# Shaping a minibinder around a tryptophan on a bacterial protein

A tryptophan sits on a strand of this bacterial virulence factor domain-containing protein, amid leucines, a loop phenylalanine and charged side chains. Our 80-residue minibinder addresses this site.

Target sequence: MAQFTILYWQDIPSLVEARAGRKRAKIQLSDRFQELIDSVAMRKGLFGTDSYLEEWRKGSPEQCDGSPEEVARAVADDLEARYESIEAEAMAAAIAARKATNKSD

Starting binder: SRYPRPARMAVVAVYREADDDEELARAYRRLVEKLEAKEREARRSGASEEEVAFYRDFREQVEREAERQEREVEERRRRQ

Computed backbone of the complex, before any changes:
Amino acid sequence: MAQFTILYWQDIPSLVEARAGRKRAKIQLSDRFQELIDSVAMRKGLFGTDSYLEEWRKGSPEQCDGSPEEVARAVADDLEARYESIEAEAMAAAIAARKATNKSD
Amino acid sequence: SRYPRPARMAVVAVYREADDDEELARAYRRLVEKLEAKEREARRSGASEEEVAFYRDFREQVEREAERQEREVEERRRRQ
């Protein structure tokens, strides 16, 4: 039984950590997740501001059967498999936010 | 985007390195040092002013974040 957390930028995952007692495992997701973060941050104009750094957050811990290494890999594999839906949701949210800010009085 | 990839990916490495708030503050400080070195190398190698400015500006942002993390560590210690 291990506990895992996911590091996010806004809702985009980046790093998986799992632990059981003193044992830990961390897996950084593939480069495409960071590329997606960069794309969204650029569209929202967050680079060059403290807001980019402020959006990094850890999700709530969850329990999962297995060693920390097994759990981290399983969670990372699941996130990798869901990349296309994660991308679609993040881009849709970025587009909606831009429309709200582009509306002028 | 023309932003250098190693700098953009370095924030994940900060969280990967650190297991607690004290380690996180130190990891942010190491990132400050790394970005300073990147700026110097970019200047020496003749990189564009845009690239040099990116390293300088991002280092300043990271330094403010490092200071914030250090203050949070001090506040936690005082509450204990």
């Amino acid at each position: 039984m291990a506990q895992f957390t996911i590091l996010y930028w806004q809702d985009i995952p980046s790093l998986v950590e799992a632990r059981a007692g003193r044992k830990r495992a961390k897996i950084q997701l593939s480069d495409r997740f960071q590329e997606l973060i960069d794309s969204v941050a650029m569209r929202k104009g967050l680079f060059g501001t403290d807001s980019y750094l402020e959006e990094w957050r850890k999700g709530s811990p969850e329990q999962c059967d297995g060693s920390p290494e097994e759990v981290a890999r399983a969670v990372a594999d699941d996130l990798e498999a869901r990349y296309e839906s994660i991308e679609a949701e993040a881009m849709a949210a970025a587009i909606a936010a831009r429309k709200a800010t582009n509306k002028s009085d | 985007s023309r932003y250098p990839r190693p700098a953009r990916m370095a924030v994940v490495a900060v969280y990967r390195e650190a297991d607690d708030d004290e380690e996180l503050a130190r990891a942010y400080r190491r990132l400050v040092e790394k970005l300073e070195a990147k700026e110097r190398e970019a200047r020496r190698s003749g990189a564009s002013e845009e690239e040099v400015a990116f390293y300088r500006d991002f280092r300043e942002q990271v330094e403010r974040e490092a200071e914030r993390q250090e203050r949070e560590v001090e506040e936690r210690r005082r509450r204990q």

The structures and effects described here are a model's predictions, plausible but never measured.

Initially, the binder's first helix lays Val11, Val12 and Tyr15 against target Trp56, while binder Arg8 pairs with target Asp38. The end of that helix and the following loop meet target Arg24 and Lys26. The binder's third helix covers target Thr49, Asp50, Tyr52 and Leu53. Each design is built from, and compared with, the best so far, called the working design.

## M9F + Y15K + R16W

Predicted affinity falls with M9F + Y15K + R16W. Binder Met9 rested against target Gln34, Tyr15 against Leu7 and Trp56, and Arg16 against Leu15. The variant has no reliable placement, so its new contacts are unknown. Trading an aromatic ring for a charge beside Trp56 is one plausible cost.

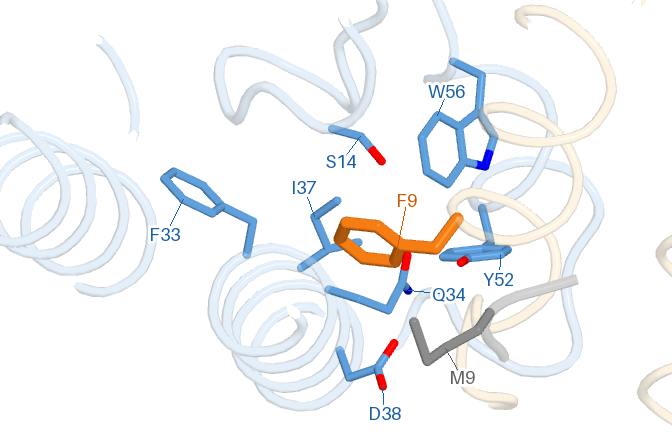
M9F overlaid on the earlier pose, with the old side chain gray, the new one orange and target residues, including Gln34, Ile37 and Trp56, blue. Each close-up shows one of several predicted models, with close polar atoms joined by dashes; the text counts only contacts that most of the models share.

## S1T

S1T leaves predicted affinity essentially unchanged. Neither serine nor threonine at the binder's tip makes lasting contact with the target, and the starting sequence remains the working design.

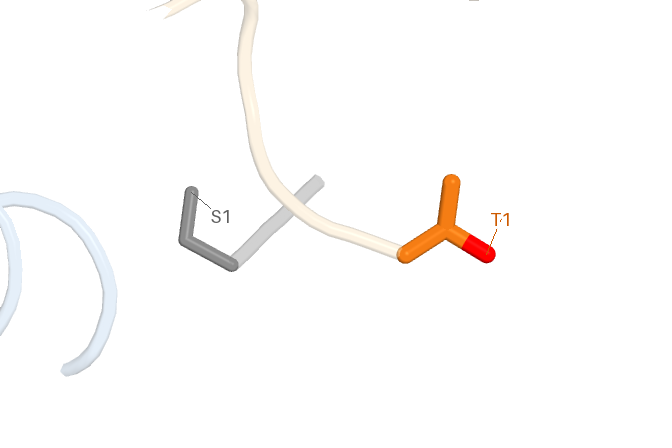
S1T with the old binder overlaid on the new pose and no target residue near enough to draw.

## A25P + D57N + E63A + E65M

With A25P + D57N + E63A + E65M, the modelled interface improves. Only binder position 65 reaches the target: glutamate grazed Leu53, whereas methionine lies against Leu53 and Glu54. A flexible nonpolar chain may suit that leucine, though the edits cannot be credited separately. Elsewhere, binder Asp21 gains a salt bridge to target Lys58, and binder Asp19 loses one to target Lys26. All four edits carry forward.

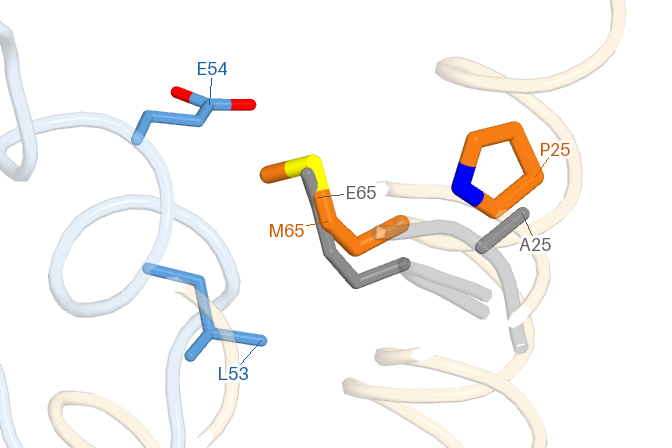
E65M and A25P, shown with target Leu53 and Glu54.

## R8N + E17I + D21F

R8N + E17I + D21F is expected to reduce affinity sharply. Binder Arg8 lay against target Gln34, Glu17 brushed Lys26, and Asp21 paired with Lys58. No dependable pose emerges. Phenylalanine cannot keep that salt bridge, and removing three charges may weaken the match to a highly charged surface.

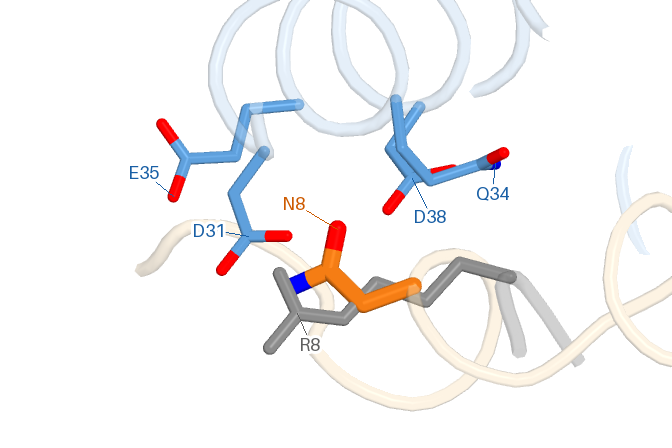
R8N near target Gln34, Glu35 and Asp38.

## R8M + R16G + E17R

R8M + R16G + E17R is predicted to destabilize the complex severely, leaving its arrangement uncertain. Binder Arg8 met target Gln34, and Arg16 hydrogen-bonded to target Lys26 and Gln28. Glycine may loosen the helix at that point, while E17R puts a positive charge near target Lys26.

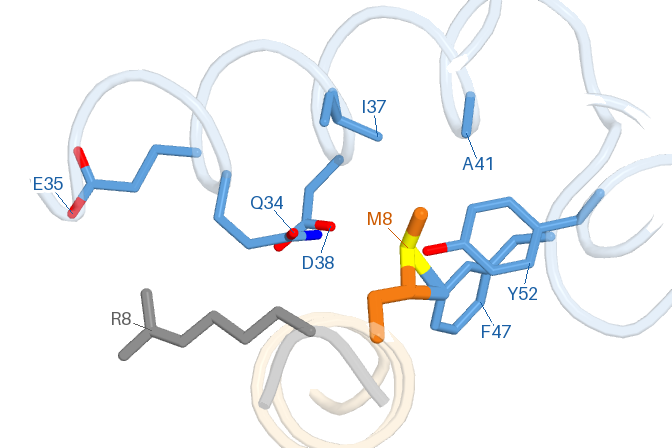
R8M among target Gln34, Ile37, Asp38 and Phe47.

## R5E + V11I + A18M + D19L

The modelled interface deteriorates badly under R5E + V11I + A18M + D19L, and the binder finds no clear position. Its Val11 touched target Leu53 and Trp56, Ala18 made a backbone hydrogen bond to Lys26, and Asp19 paired with Arg24. Leucine cannot form that ion pair, and R5E brings a negative charge toward target Asp38. Either could contribute.

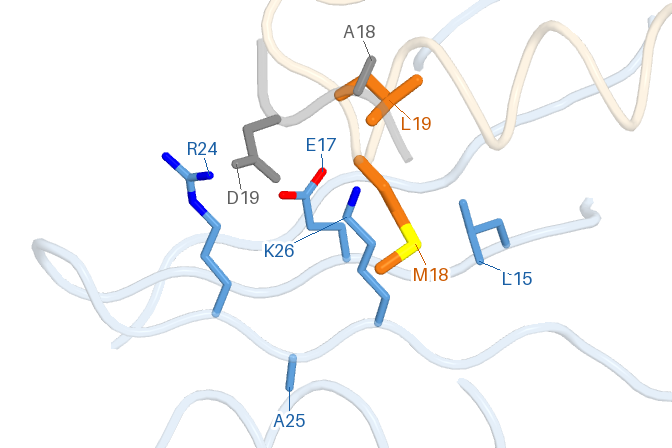
A18M and D19L overlaid on the earlier pose, near target Glu17, Arg24 and Lys26.

## P6T + A18F + D19K

Predicted affinity drops steeply with P6T + A18F + D19K. Binder Pro6 had no lasting contact, but Ala18 and Asp19 held target Lys26 and Arg24. Without a trustworthy pose, we can only infer that lysine repels these basic residues or that phenylalanine crowds the loop.

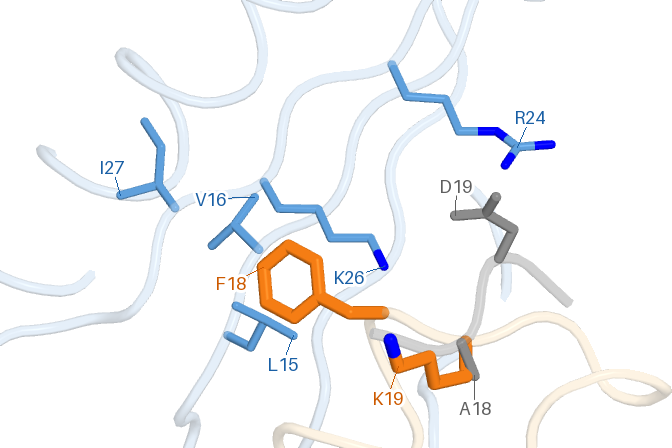
A18F and D19K overlaid on the earlier pose, beside target Leu15, Arg24 and Lys26.

## Q69L

Q69L is expected to enhance affinity. Neither side chain at binder position 69 steadily touches the target, so direct contact does not explain the gain. Leucine may steady the third helix. Binder Arg16 now meets target Leu15 and Phe58 meets Tyr52, while Tyr15 leaves target Lys58 and Gln61 loses a hydrogen bond to target Gly48. Leu69 joins the working design.

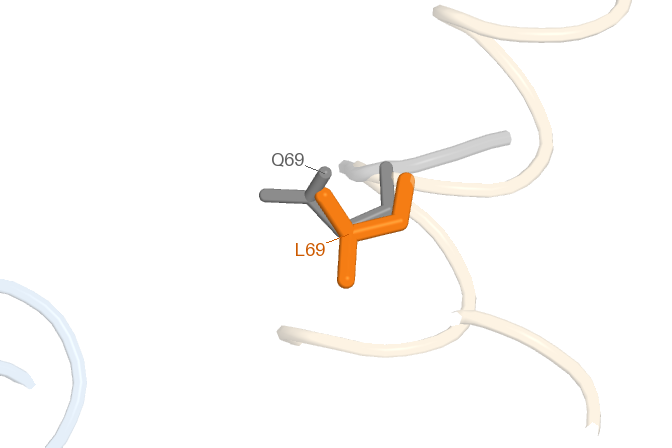
Q69L, with no target residue close enough to appear.

## V11Y + Y15I + R16P + V62F

A large fall in predicted affinity follows V11Y + Y15I + R16P + V62F. Binder Val11 and Tyr15 both touched target Trp56, Arg16 bonded to Lys26 and Gln28, and Val62 touched Leu53. The new complex is poorly defined. Rings may be too bulky for the valine sites, and proline may distort the helix end.

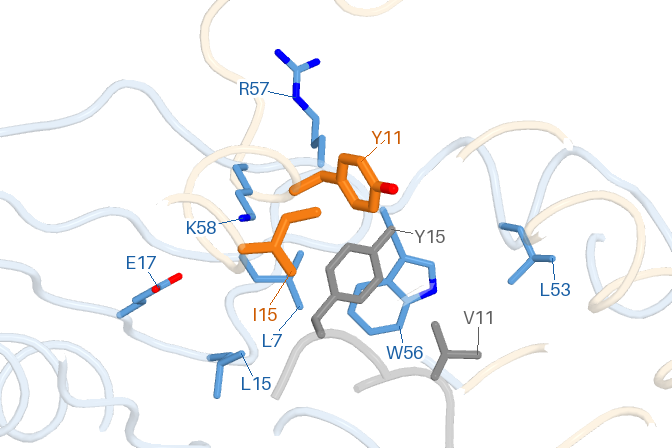
Y15I and V11Y overlaid on the earlier pose, with target Leu7, Leu53 and Trp56.

## V11A + R16K + E17M + D19E

V11A + R16K + E17M + D19E is predicted to destabilize the complex greatly, and no convincing pose remains. Alanine offers less surface to target Leu53 and Trp56 than binder Val11 did. Glutamate keeps binder Asp19's charge, but its extra length may upset the salt bridge and backbone hydrogen bond to target Arg24. The effects at binder positions 16 and 17, beside target Lys26, cannot be separated from these.

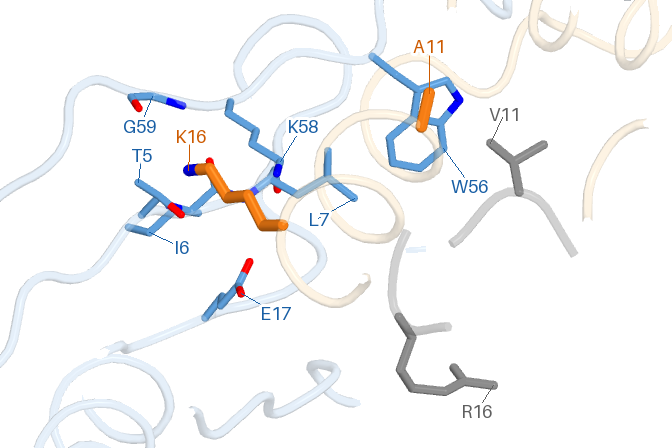
R16K and V11A overlaid on the earlier pose, near target Leu7, Glu17 and Trp56.

## R8V + M9N + V12K + R64Y

With R8V + M9N + V12K + R64Y, the modelled interface deteriorates markedly. Binder Arg8 touched target Phe47, Met9 touched Gln34, and Val12 met Gln28 and Trp56. The new contacts are unresolved, but lysine probably suits Trp56 less than valine does here, and tyrosine cannot replace binder Arg64's salt bridge to target Asp50.

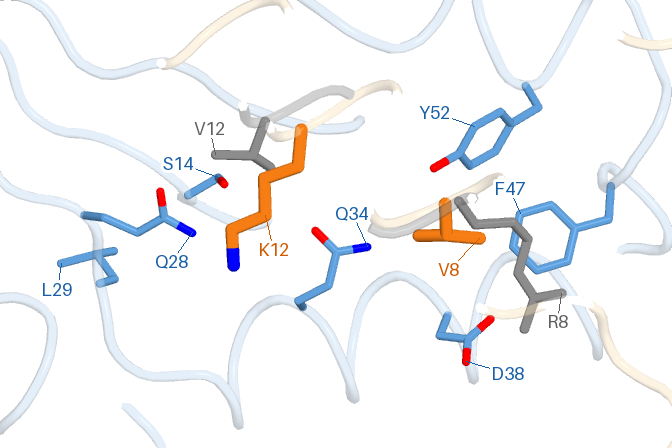
V12K and R8V near target Gln28, Gln34, Asp38 and Phe47.

## P6I + R16K + Q61L

Predicted affinity rises substantially with P6I + R16K + Q61L. Binder Lys16 keeps arginine's contacts with target Leu15, Lys26 and Gln28 and nestles further against Gln28, so lysine here need not undo the pose. Binder Leu61 extends glutamine's contact with target Gly48 and Thr49 to Asp50.

Binder Ile6, like proline, makes no lasting contact, but nearby Pro4 now settles against target Asp38, Met42 and Phe47. Removing a proline may let the helix start differently, although no edit is isolated. Some contacts lapse, including binder Val11's with target Leu53. All three edits are kept.

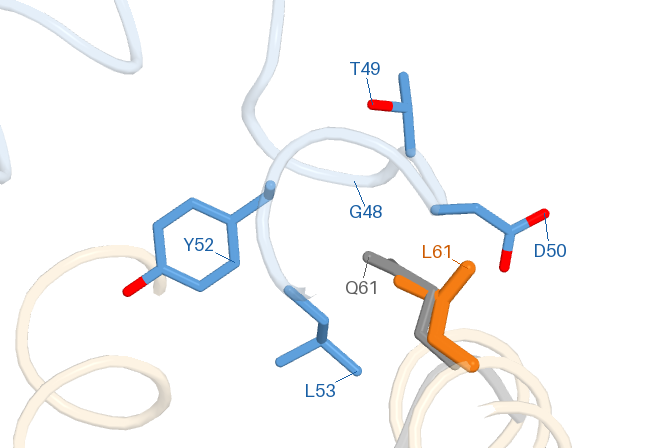
Q61L beside target Gly48, Thr49, Asp50 and Leu53.

## Y15V + L61I + R68H

Y15V + L61I + R68H is expected to reduce affinity greatly, and the binder's placement becomes uncertain. Its Tyr15 spanned target Leu7, Trp56 and Lys58, a reach valine probably lacks. Binder Leu61 covered target Gly48 to Asp50, and Arg68 paired with target Glu54, a role that shorter, mostly neutral histidine is unlikely to fill.

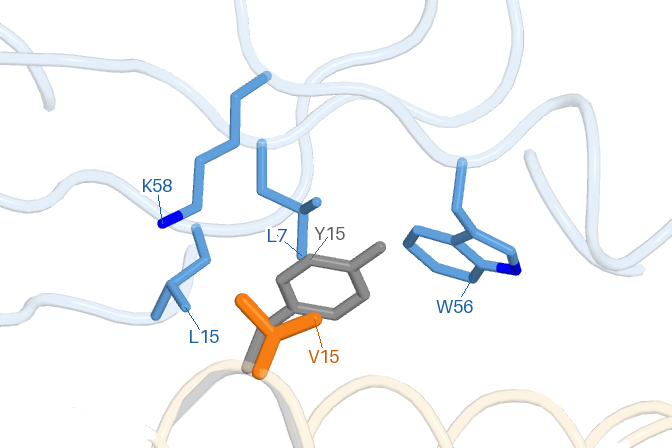
Y15V overlaid on the earlier pose, among target Leu7, Leu15, Trp56 and Lys58.

## R8N + V12T + L61W + M65K

Predicted affinity falls far with R8N + V12T + L61W + M65K. This variant does keep a pose. Binder Asn8 hydrogen-bonds to target Gln34 and Tyr52 but lacks arginine's salt bridge to Asp38. Binder Thr12 gives up valine's contact with target Trp56 for hydrogen bonds to Ser14 and Gln34. Binder Trp61 shifts from target Thr49 and Asp50 toward Phe47 and Leu53, and Lys65 pairs with target Glu54. The new polar bonds apparently do not repay what is lost.

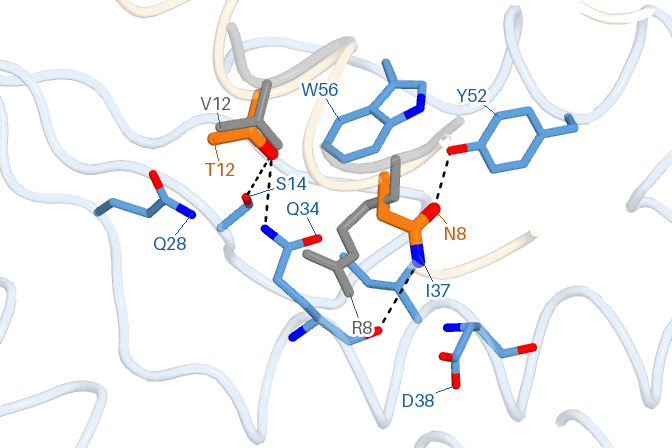
R8N and V12T among target Ser14, Gln34, Asp38, Tyr52 and Trp56.

## P4V + L61Q + M65E

The modelled interface holds about level under P4V + L61Q + M65E. Binder Val4 covers target Asp38, Met42 and Phe47 as proline did. Binder Gln61 trades broader contact for a hydrogen bond to target Gly48's backbone. Binder Glu65 still touches target Leu53 but sits near the like-charged Glu54, which loses its salt bridge to binder Arg68.

Restoring both original residues at so little cost suggests that Leu61 and Met65 were not the main source of the earlier gains, unless Val4 compensates. The working design stays.

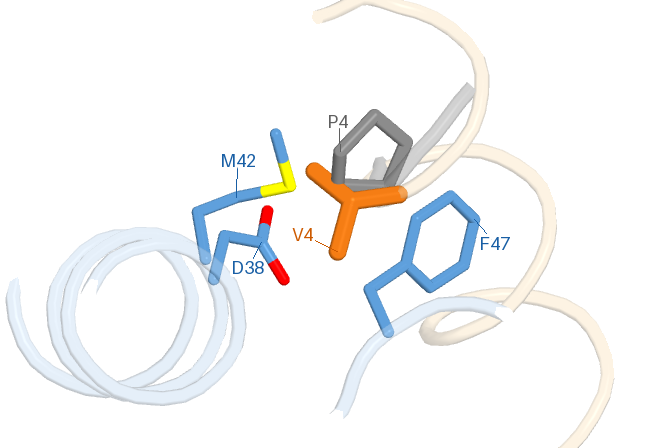
P4V against target Asp38, Met42 and Phe47.

## L61I

L61I makes no appreciable difference to predicted affinity. Binder Ile61 keeps leucine's contacts with target Gly48, Thr49 and Asp50 and adds Leu53. This points to Y15V or R68H as the likelier trouble in their shared design. Leu61 is retained.

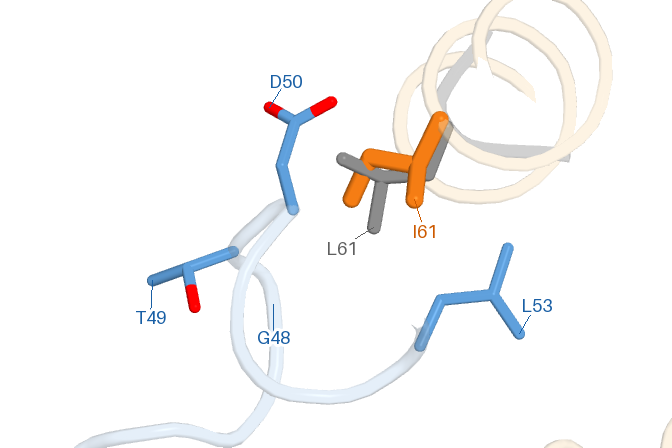
L61I beside target Gly48, Thr49, Asp50 and Leu53.

## The resulting binder

The best design carries P6I + R16K + A25P + D57N + Q61L + E63A + E65M + Q69L. Its predicted affinity is far above the starting binder's, and its interface is modelled with confidence.

Final binder: SRYPRIARMAVVAVYKEADDDEELPRAYRRLVEKLEAKEREARRSGASEEEVAFYRNFRELVARMAERLEREVEERRRRQ

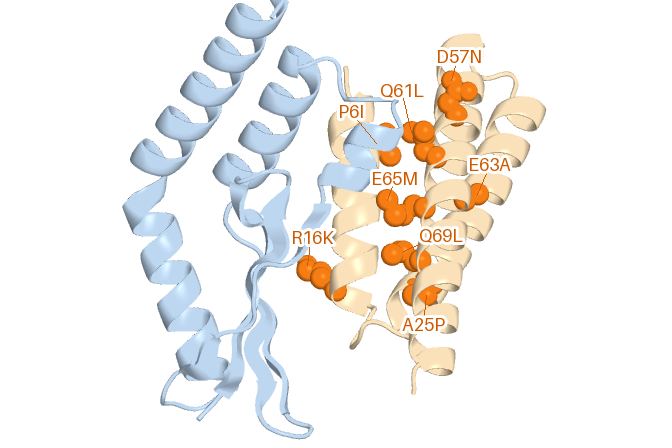
The final complex, with the target pale blue, the binder pale orange and side chains that differ from the start as orange spheres.

## What this target wants

The predictions favor surrounding target Trp56 with valines at binder positions 11 and 12, an aromatic Tyr15, and Arg8, which also pairs with target Asp38. Every design that altered one of these fared worse, though always alongside other edits.

At target Arg24 and Lys26, they favor lysine or arginine at binder position 16, a small Ala18 and a short, acidic Asp19, preserving the backbone hydrogen bonds and salt bridges. At target Met42 and Phe47, a compact nonpolar residue such as proline or valine suits binder position 4.

On the third helix, the model favors Arg64 and Arg68 opposite target Asp50 and Glu54. Binder position 61 accepts leucine, isoleucine or glutamine, and 65 appears to accept methionine or glutamate. Leucine at 69 is predicted to help without steady contact.

The predictions argue against shrinking Tyr15, placing polar or bulky residues at the two valines, putting glycine or proline at position 16, and removing the charges that complement the target's.